The binder, a nanobody, covers a largely helical face of a histidine phosphatase family protein from Bacteroidota. Nonpolar side chains mix with polar and acidic ones across this surface, which is bordered by loops and strands. All structures are modeled, and the effects on binding are predictions that no experiment has tested.

Target sequence: MVKDLYIVRHGQTDYNLKGIVQGSGVDASLNENGRRQAEEFFKAYGDFPFDKLYISQLKRTEESTRKFIEKGLEFEKLEGLNEISWGTREGQPFTPEENKYYHSILEKWSQGETSLPVEGGESPDQVAMRQLEAINYIMQKQDEKKVLICMHGRAMRILLAQLFNYPLSNMDIFEHSNLALYHIRHTASMFQLIKYNDKSYLNH

Starting nanobody: DVQLVESGGGLVQPGGSLRLSCAASESISSILFLAWYRQGPGEQRELVAVIASNGGTRYADSVKGRFTISRDNAKNMVYLLMSNLRPEDTAVYYCNRLGDSPWGQGTQVTVSS

Predicted complex (target, then binder):
């Protein structure tokens, strides 16, 4: 059985614009540019025959796909699709010290320390484990052939690395942009990458 | 509809090793995720290890580096190799499709000196 997953990152928020870390502990709304990005995605894919929408529990993913929901696309929220928890760093003002900490943890993860959690938050390994439950749930739905998924930047990197059997230390090879699309296809026992971080429908 | 039967449990001393087996009644080659869980006395069942159809594996933090999950699609078998066992690894171990029910009888592992 063939199943196509269309995975997008939520639209821009003011936290993205200001460089403030937002994980599962910050429930920010889309900003004006984020709403425009969501409109551009809907213009490109609004008539596409998706069978189901899955989003995280965070409202920025719902806001990014609201027009699909309003058009009648059935949807579910899955905790496993939530962004990584950045713990004590969530919502903190941008400073050189916060930026240094952020990059130091990313460096340790890239060196293989993917079990190292952000203080008060999650590690990539923990995120990967809960993502397996969400993806397994989605993949068991035999009648859902074309599935739209809206989730988050760090979480998408972790998910894609996991599904393509890369070490999580290599997750950063999967770039992301607000409302950019990964199209992956599952056939028999393998995922194939069809579109990588596609932004062709976005005007800026 | 796949029946999964666990075996290979037993009594072992701390630091020892044990290999659990899980025999499937049907082909497992198309099953996306197969998993081992465990449940200690009075505890909730916890996910221990997962293996994907493409060979990718994930482990709970408590067993990372000590346990290895594997699958043999030709024999319809899933294995859990447990090494450097500790008393806290004492539990009934269950094999299942990830997130699926009902559960089998499991296989008891007891780590005691």
């Amino acid at each position: 059985m063939v199943k196509d997953l269309y995975i997008v990152r939520h639209g821009q928020t003011d936290y993205n614009l200001k460089g403030i870390v937002q994980g599962s502990g910050v429930d920010a709304s889309l900003n004006e540019n984020g709403r425009r990005q969501a409109e551009e995605f809907f213009k490109a894919y609004g008539d596409f025959p998706f069978d189901k929408l899955y989003i995280s529990q965070l409202k920025r993913t719902e806001e990014s796909t609201r027009k699909f929901i309003e058009k009648g696309l059935e949807f579910e929220k899955l905790e496993g699709l939530n962004e990584i928890s950045w713990g004590t760093r969530e919502g903190q003002p941008f400073t050189p010290e916060e930026n240094k900490y952020y990059h130091s943890i990313l460096e340790k993860w890239s060196q293989g320390e993917t079990s190292l959690p952000v203080e008060g938050g999650e590690s990539p390994d923990q995120v990967a484990m809960r993502q397996l439950e969400a993806i397994n749930y989605i993949m068991q739905k035999q009648d859902e052939k074309k599935v739209l998924i809206c989730m988050h930047g760090r979480a998408m990197r972790i998910l894609l690395a996991q599904l393509f059997n890369y070490p999580l230390s290599n997750m950063d090879i999967f770039e992301h942009s607000n409302l950019a699309l990964y199209h992956i296809r599952h056939t028999a026992s393998m995922f194939q990458l069809i579109k990588y971080n596609d932004k062709s429908y976005l005007n800026h | 509809d796949v029946q999964l039967v666990e075996s290979g449990g037993g009594l072992v001393q701390p630091g020892g090793s044990l290999r659990l087996s899980c025999a499937a009644s049907e082909s497992i080659s198309s099953i996306l995720f197969l998993a081992w869980y465990r449940q200690g006395p009075g505890e909730q069942r916890e996910l221990v290890a997962v293996i994907a159809s493409n060979g990718g594996t994930r482990y709970a933090d408590s067993v990372k580096g000590r346990f290895t999950i594997s699958r043999d699609n030709a024999k319809n078998m899933v294995y859990l190799l447990m090494s450097n066992l500790r008393p806290e690894d004492t539990a009934v171990y269950y094999c299942n499709r990830l997130g699926d029910s009902p559960w089998g009888q499991g296989t008891q592992v007891t780590v005691s000196s």

Numbering is sequential along each chain rather than by an antibody scheme, and every residue numbered above 113 belongs to the target. The starting nanobody is the initial lead, and each variant is built on and compared with the current lead.

Asparagine in place of Ser53 and phenylalanine in place of Tyr59, both in CDR2, are together expected to enhance affinity. Ser53 hydrogen-bonds to the backbone of the target's Ser189, whereas Asn53 simply rests against that loop residue. Position 59 only grazes Met129 with either ring. Elsewhere, the binder's Leu32 gains contact with Phe191, a possible source of the improvement. Both substitutions are carried forward.

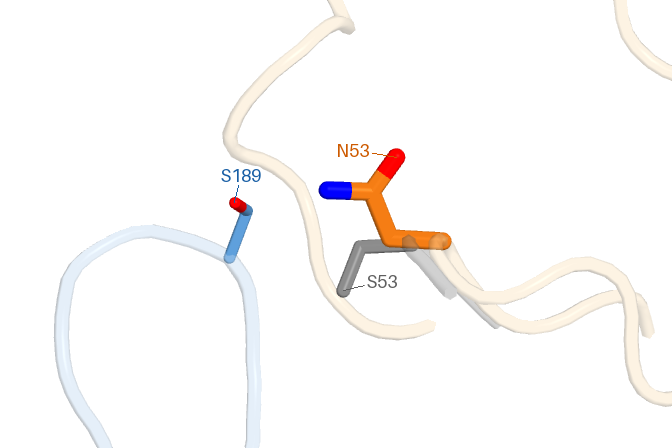
Asparagine in place of Ser53 beside Ser189, with the old side chain gray, the new one orange and target residues blue. Here and below, any dashes link polar atoms that lie close in one sampled model; the discussion ignores those that don't recur across predictions.

Methionine in place of both Ala52 in CDR2 and Asp100 in CDR3 is also expected to enhance affinity. Ala52 has no stable contact, but the longer Met52 reaches the target's Leu163, plausibly burying more nonpolar surface. Met100 lies against Gln140 as the aspartate does, without the charge. Their contributions cannot be separated, and both enter the current lead, in which Asn53 hydrogen-bonds to the Ser189 backbone.

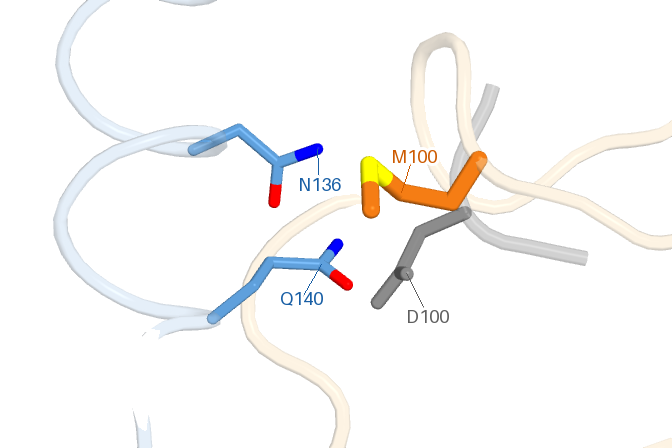
Methionine in place of Asp100, near the target's Asn136 and Gln140.

With histidine in place of Arg97 and glutamate in place of Leu98, both in CDR3, affinity is expected to fall sharply. No reliable binding mode emerges. In the current lead, both positions hydrogen-bond through backbone to the target's Asn136, and Leu98 sits against Leu132, Glu133 and Asn136. A carboxylate between a leucine and another acid is probably unfavorable.

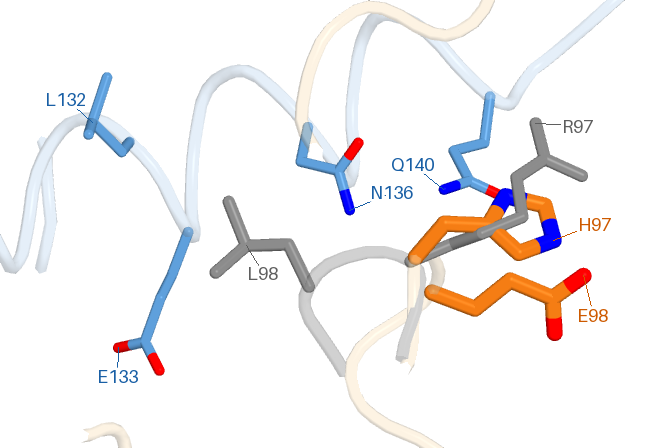
Glutamate in place of Leu98 and histidine in place of Arg97, overlaid on the earlier design's pose near Leu132, Glu133, Asn136 and Gln140.

Isoleucine in place of Leu98, with phenylalanine in place of Met100, is expected to reduce affinity greatly. The model cannot place this variant with confidence. Both positions remain nonpolar, so shape may matter, whether through earlier branching beside the target's Leu132 or a rigid ring beside Gln140.

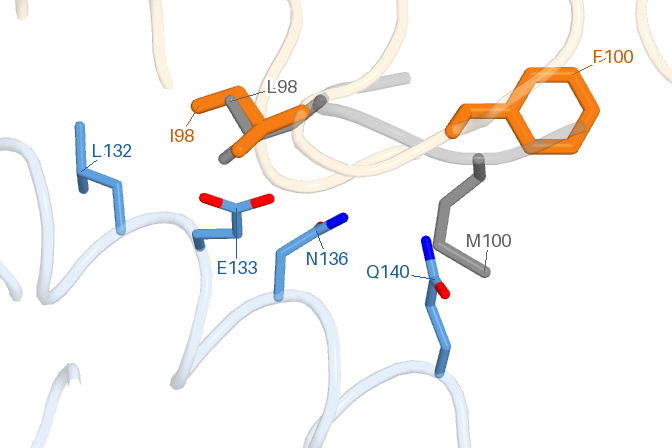
Isoleucine in place of Leu98 and phenylalanine in place of Met100, with Leu132, Glu133, Asn136 and Gln140.

Histidine in place of Asn54 in CDR2 and asparagine in place of Leu98 bring a large expected loss of affinity, again without a dependable pose. In the current lead, Asn54 hydrogen-bonds to the backbone of the target's Leu163 and makes a backbone hydrogen bond with Asn165. The variant alters that site while also putting a polar amide where leucine meets Leu132, and either could be responsible.

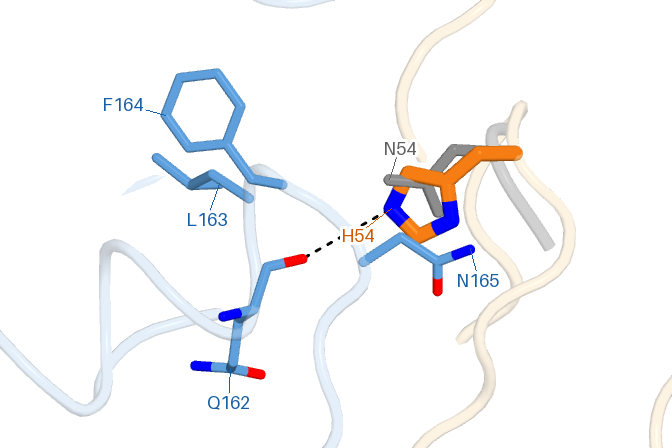
Histidine in place of Asn54, beside target residues Gln162 to Asn165.

Asparagine in place of Ser29 in CDR1, with leucine in place of Met100, is expected to leave affinity about the same. Neither residue at position 29 steadily touches the target, and Leu100 retains the Gln140 contact. The binder's Arg97 gains a hydrogen bond to Gln140, while its framework Asp61 loses one to Gln126 and approaches the like-charged Asp125. These shifts may offset each other, and the current lead stands.

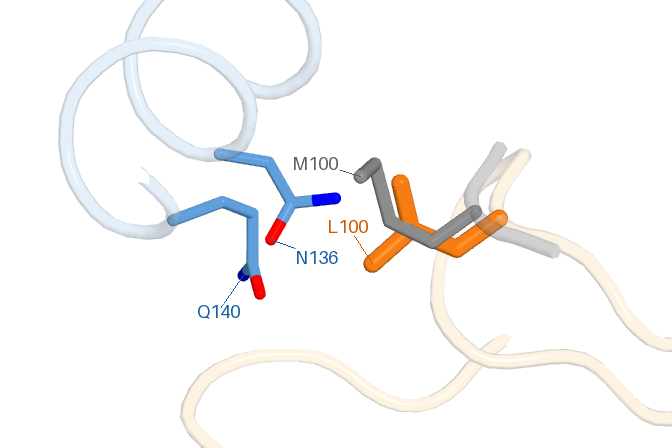
Leucine in place of Met100, near the target's Asn136 and Gln140.

Threonine in place of Asn53 and tyrosine in place of Asn54 are expected to reduce affinity substantially. Thr53 loses the hydrogen bond to the target's Ser189 and hardly reaches it. Tyr54 bonds to the backbones of Gln162 and Leu163 and lies against Leu163 and Asn165, but lacks the backbone bond with Asn165. The new contacts apparently do not compensate for those lost.

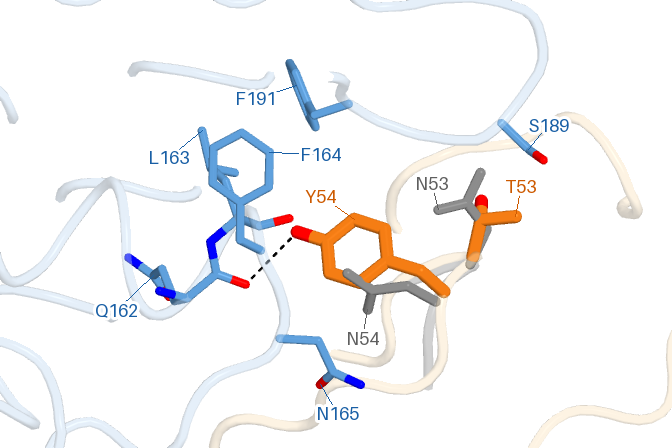
Tyrosine in place of Asn54 and threonine in place of Asn53, with Gln162 to Asn165, Ser189 and Phe191.

For glutamine in place of Ser29 and tryptophan in place of Asn54, expected affinity is essentially unchanged. Position 29 stays clear of the target. Trp54 trades the asparagine's hydrogen bonds for one to the Gln162 backbone and spreads over Leu163, Asn165 and Phe191. The binder's Met52 gains Leu132 as its Leu32 loses Phe191. Position 54 can evidently hold a large ring, with packing perhaps replacing polar contacts, but neither substitution is adopted.

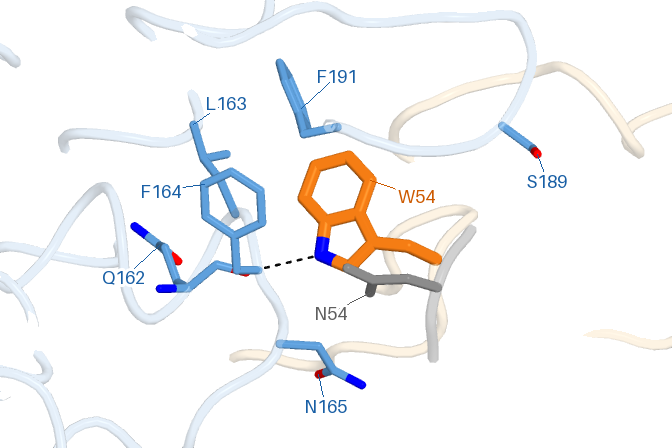
Tryptophan in place of Asn54, among Gln162 to Asn165, Ser189 and Phe191.

Combining lysine in place of Asn54 with isoleucine in place of Arg97 is expected to reduce affinity severely. Lys54 leaves the target's Leu163 and Asn165 for Ser189, although the binder's Gly56 picks up a backbone bond with Asn165. Ile97 keeps its backbone bond with Asn136, but Leu98 does not, and Asp61 shifts from Gln126 toward Asp125. The loss may therefore involve both loops.

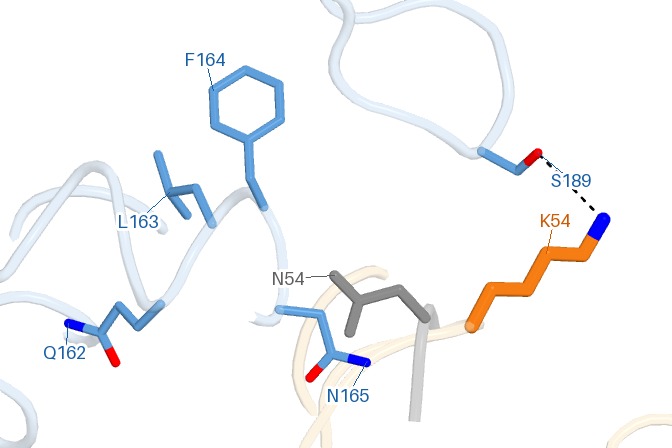
Lysine in place of Asn54, with Gln162 to Asn165 and Ser189.

A steep drop in affinity is expected with phenylalanine in place of Leu32 in CDR1 and tyrosine in place of Arg58 in CDR2. The binding mode is unresolved. In the current lead, Leu32 fits against the target's Met139 and Phe191, while Arg58 extends across Ala128, Met129, Leu132 and Leu168 and hydrogen-bonds to Gln162. A stiff ring may be unable to reproduce arginine's flexible stem and polar tip.

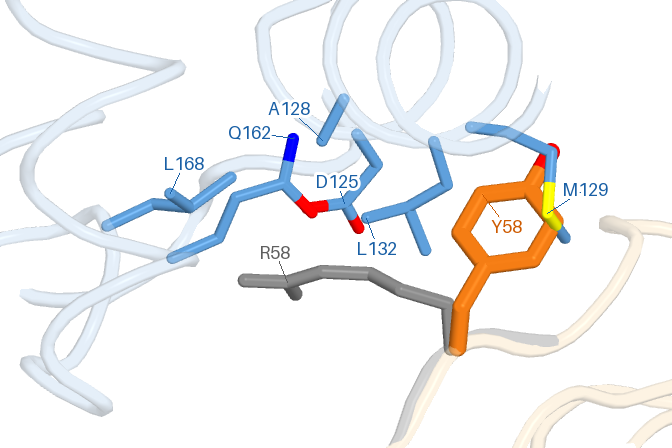
Tyrosine in place of Arg58, overlaid on the earlier design's pose near Asp125, Ala128, Met129, Leu132, Gln162 and Leu168.

Threonine in place of Phe33 in CDR1, with lysine in place of Arg97, is expected to reduce affinity markedly. Phe33 covers the target's Leu132, Ile135 and Asn136, whereas Thr33 offers only a hydrogen bond to Asn136. Lys97 preserves the charge and backbone bond, but the binder's Leu98 loses its bond with Asn136, Leu32 leaves Phe191 and Asp61 releases Gln126. Uncovering the nonpolar patch is a plausible cause.

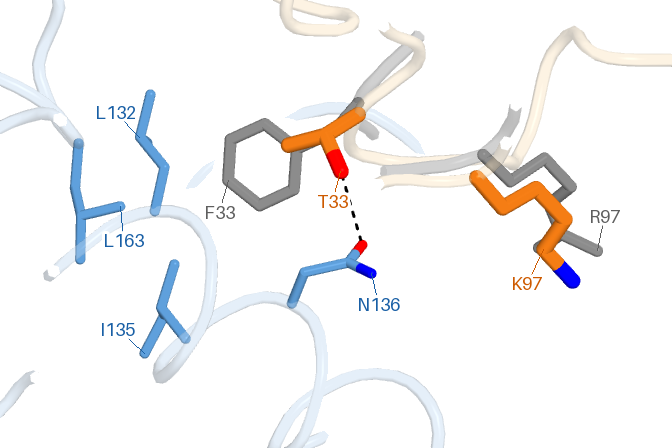
Threonine in place of Phe33 and lysine in place of Arg97, with Leu132, Ile135, Asn136 and Leu163.

Tyrosine in place of Leu32 and isoleucine in place of Arg97 are expected to reduce affinity greatly, and give no trustworthy pose. An aromatic ring may crowd the target's Met139 and Phe191. However, Ile97 also appears in an earlier large loss, so position 32 cannot be singled out.

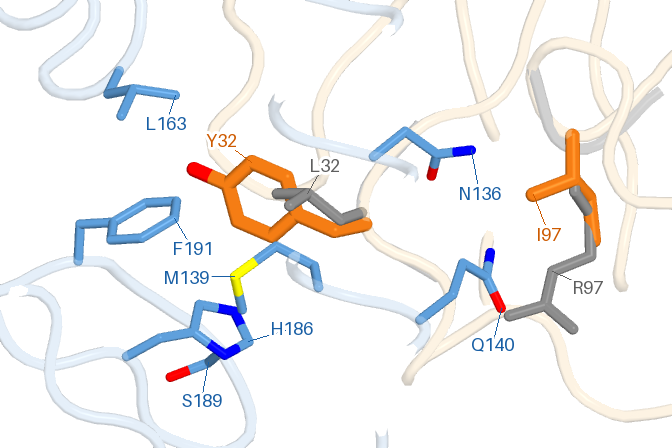
Tyrosine in place of Leu32 and isoleucine in place of Arg97, near Asn136, Met139, Gln140 and Phe191.

With valine in place of Leu98 and glycine in place of Met100, expected affinity is far lower. The shorter Val98 retains the target's Glu133 and Asn136 but misses Leu132, and Gly100 loses Gln140. Farther away, the binder's Asn54 loses its backbone bond with Asn165, Arg58 leaves Ala128, and Asp61 moves from Gln126 toward Asp125. Trimming CDR3 appears to loosen the wider interface.

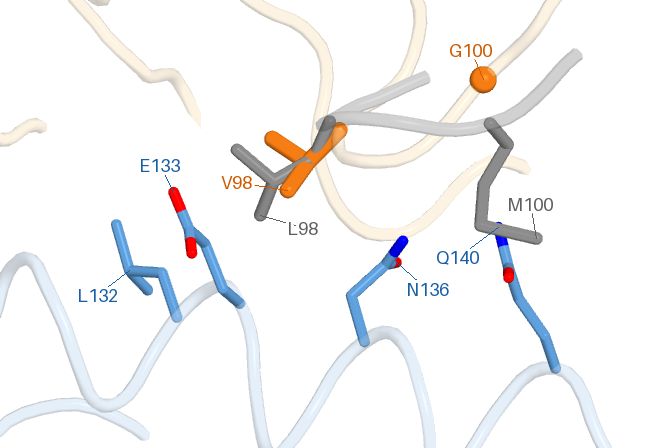
Valine in place of Leu98 and glycine in place of Met100, with Leu132, Glu133, Asn136 and Gln140.

Tyrosine in place of Arg97, with leucine in place of Met100, is expected to reduce affinity. Tyr97 keeps the backbone bond with the target's Asn136, and Leu100 touches both Asn136 and Gln140, so the contacts do not explain the decline. Since Leu100 is tolerated in an earlier pairing, position 97 is the likelier cause.

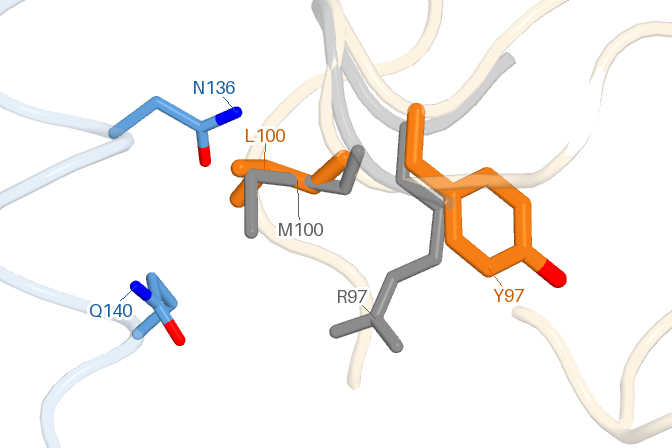
Leucine in place of Met100 and tyrosine in place of Arg97, near Asn136 and Gln140.

Restoring serine in place of Asn53, alongside threonine in place of Arg58, is expected to reduce affinity. Ser53 maintains the bond to the target's Ser189 backbone. Thr58 holds Met129 and Leu132 but loses Ala128, Leu168 and Gln162, suggesting that length matters here. The binder's Met52 gains Phe191, but Asn54 loses its backbone bond with Asn165, and Asp61 again leaves Gln126 and nears Asp125.

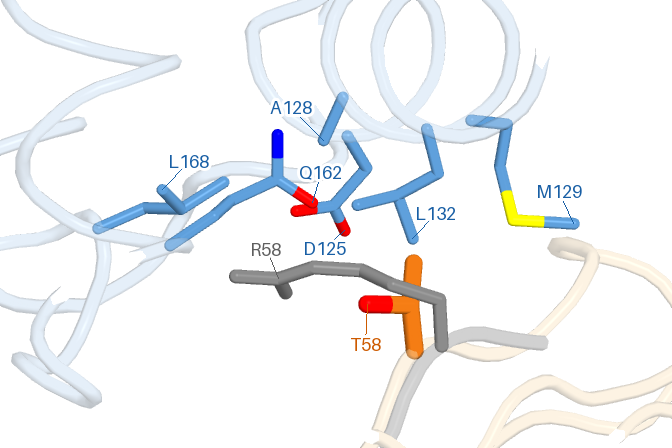
Threonine in place of Arg58, with Asp125, Ala128, Met129, Leu132, Gln162 and Leu168.

Proline in place of Val50 in CDR2 and tyrosine in place of Arg58 carry a large expected reduction in affinity, with no well-defined complex. Both original residues rest on the target's Leu132. Proline could distort the local backbone, while tyrosine may again be a poor match for arginine's extended contacts.

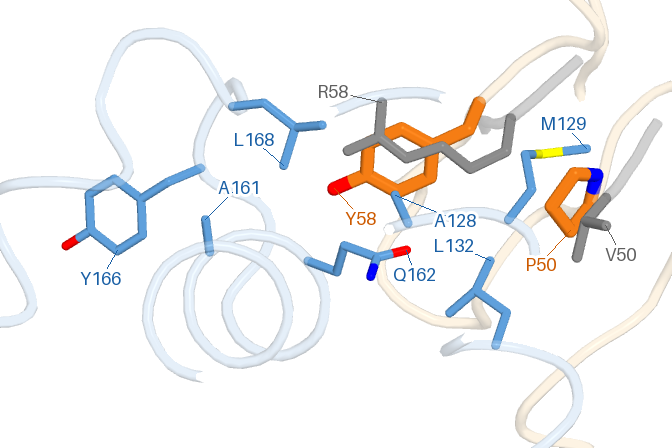
Tyrosine in place of Arg58 and proline in place of Val50, near Ala128, Met129, Leu132, Gln162 and Leu168.

The best design overall is the second variant, carrying Met52, Asn53, Phe59 and Met100. Its expected affinity is far above that of the starting nanobody, and its interface is modeled with moderate confidence.

Final nanobody: DVQLVESGGGLVQPGGSLRLSCAASESISSILFLAWYRQGPGEQRELVAVIMNNGGTRFADSVKGRFTISRDNAKNMVYLLMSNLRPEDTAVYYCNRLGMSPWGQGTQVTVSS

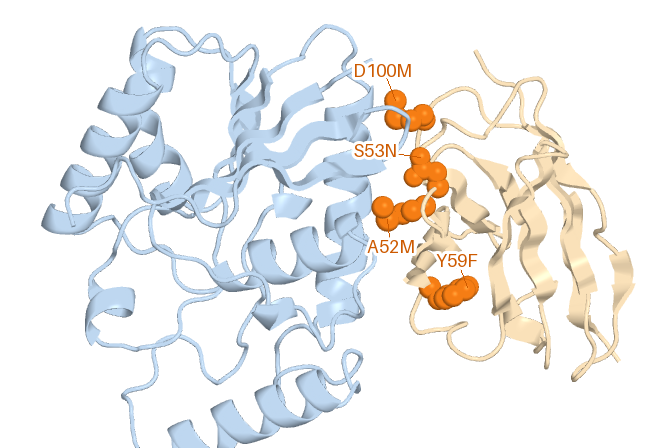
The final complex, with the target pale blue, the binder pale orange and side chains that differ from the start as orange spheres.

The predictions favor nonpolar coverage of the target's Leu132 by the binder's Phe33, Val50 and Leu98, with Leu32 against Met139 and Phe191, Met52 against Leu163, and framework Leu47 against Met129 and Glu133. They favor a long arginine at position 58 reaching Gln162, and arginine at 97, although its side-chain role is unexplained. Polar contacts complete the interface: Asn53 with Ser189, Asn54 with Leu163 and Asn165, backbone bonds between positions 97 and 98 and Asn136, Asp61 with Gln126, and a salt bridge from Lys64 to Asp125. Position 100 accepts methionine or leucine beside Gln140, and position 54 tolerates tryptophan.

The predictions disfavor variants with aromatic rings at 32 or 58, short polar side chains at 33 or 58, proline at 50, or any tested replacement of Arg97 or Leu98. Because all substitutions come in pairs, these preferences for individual positions remain inferences.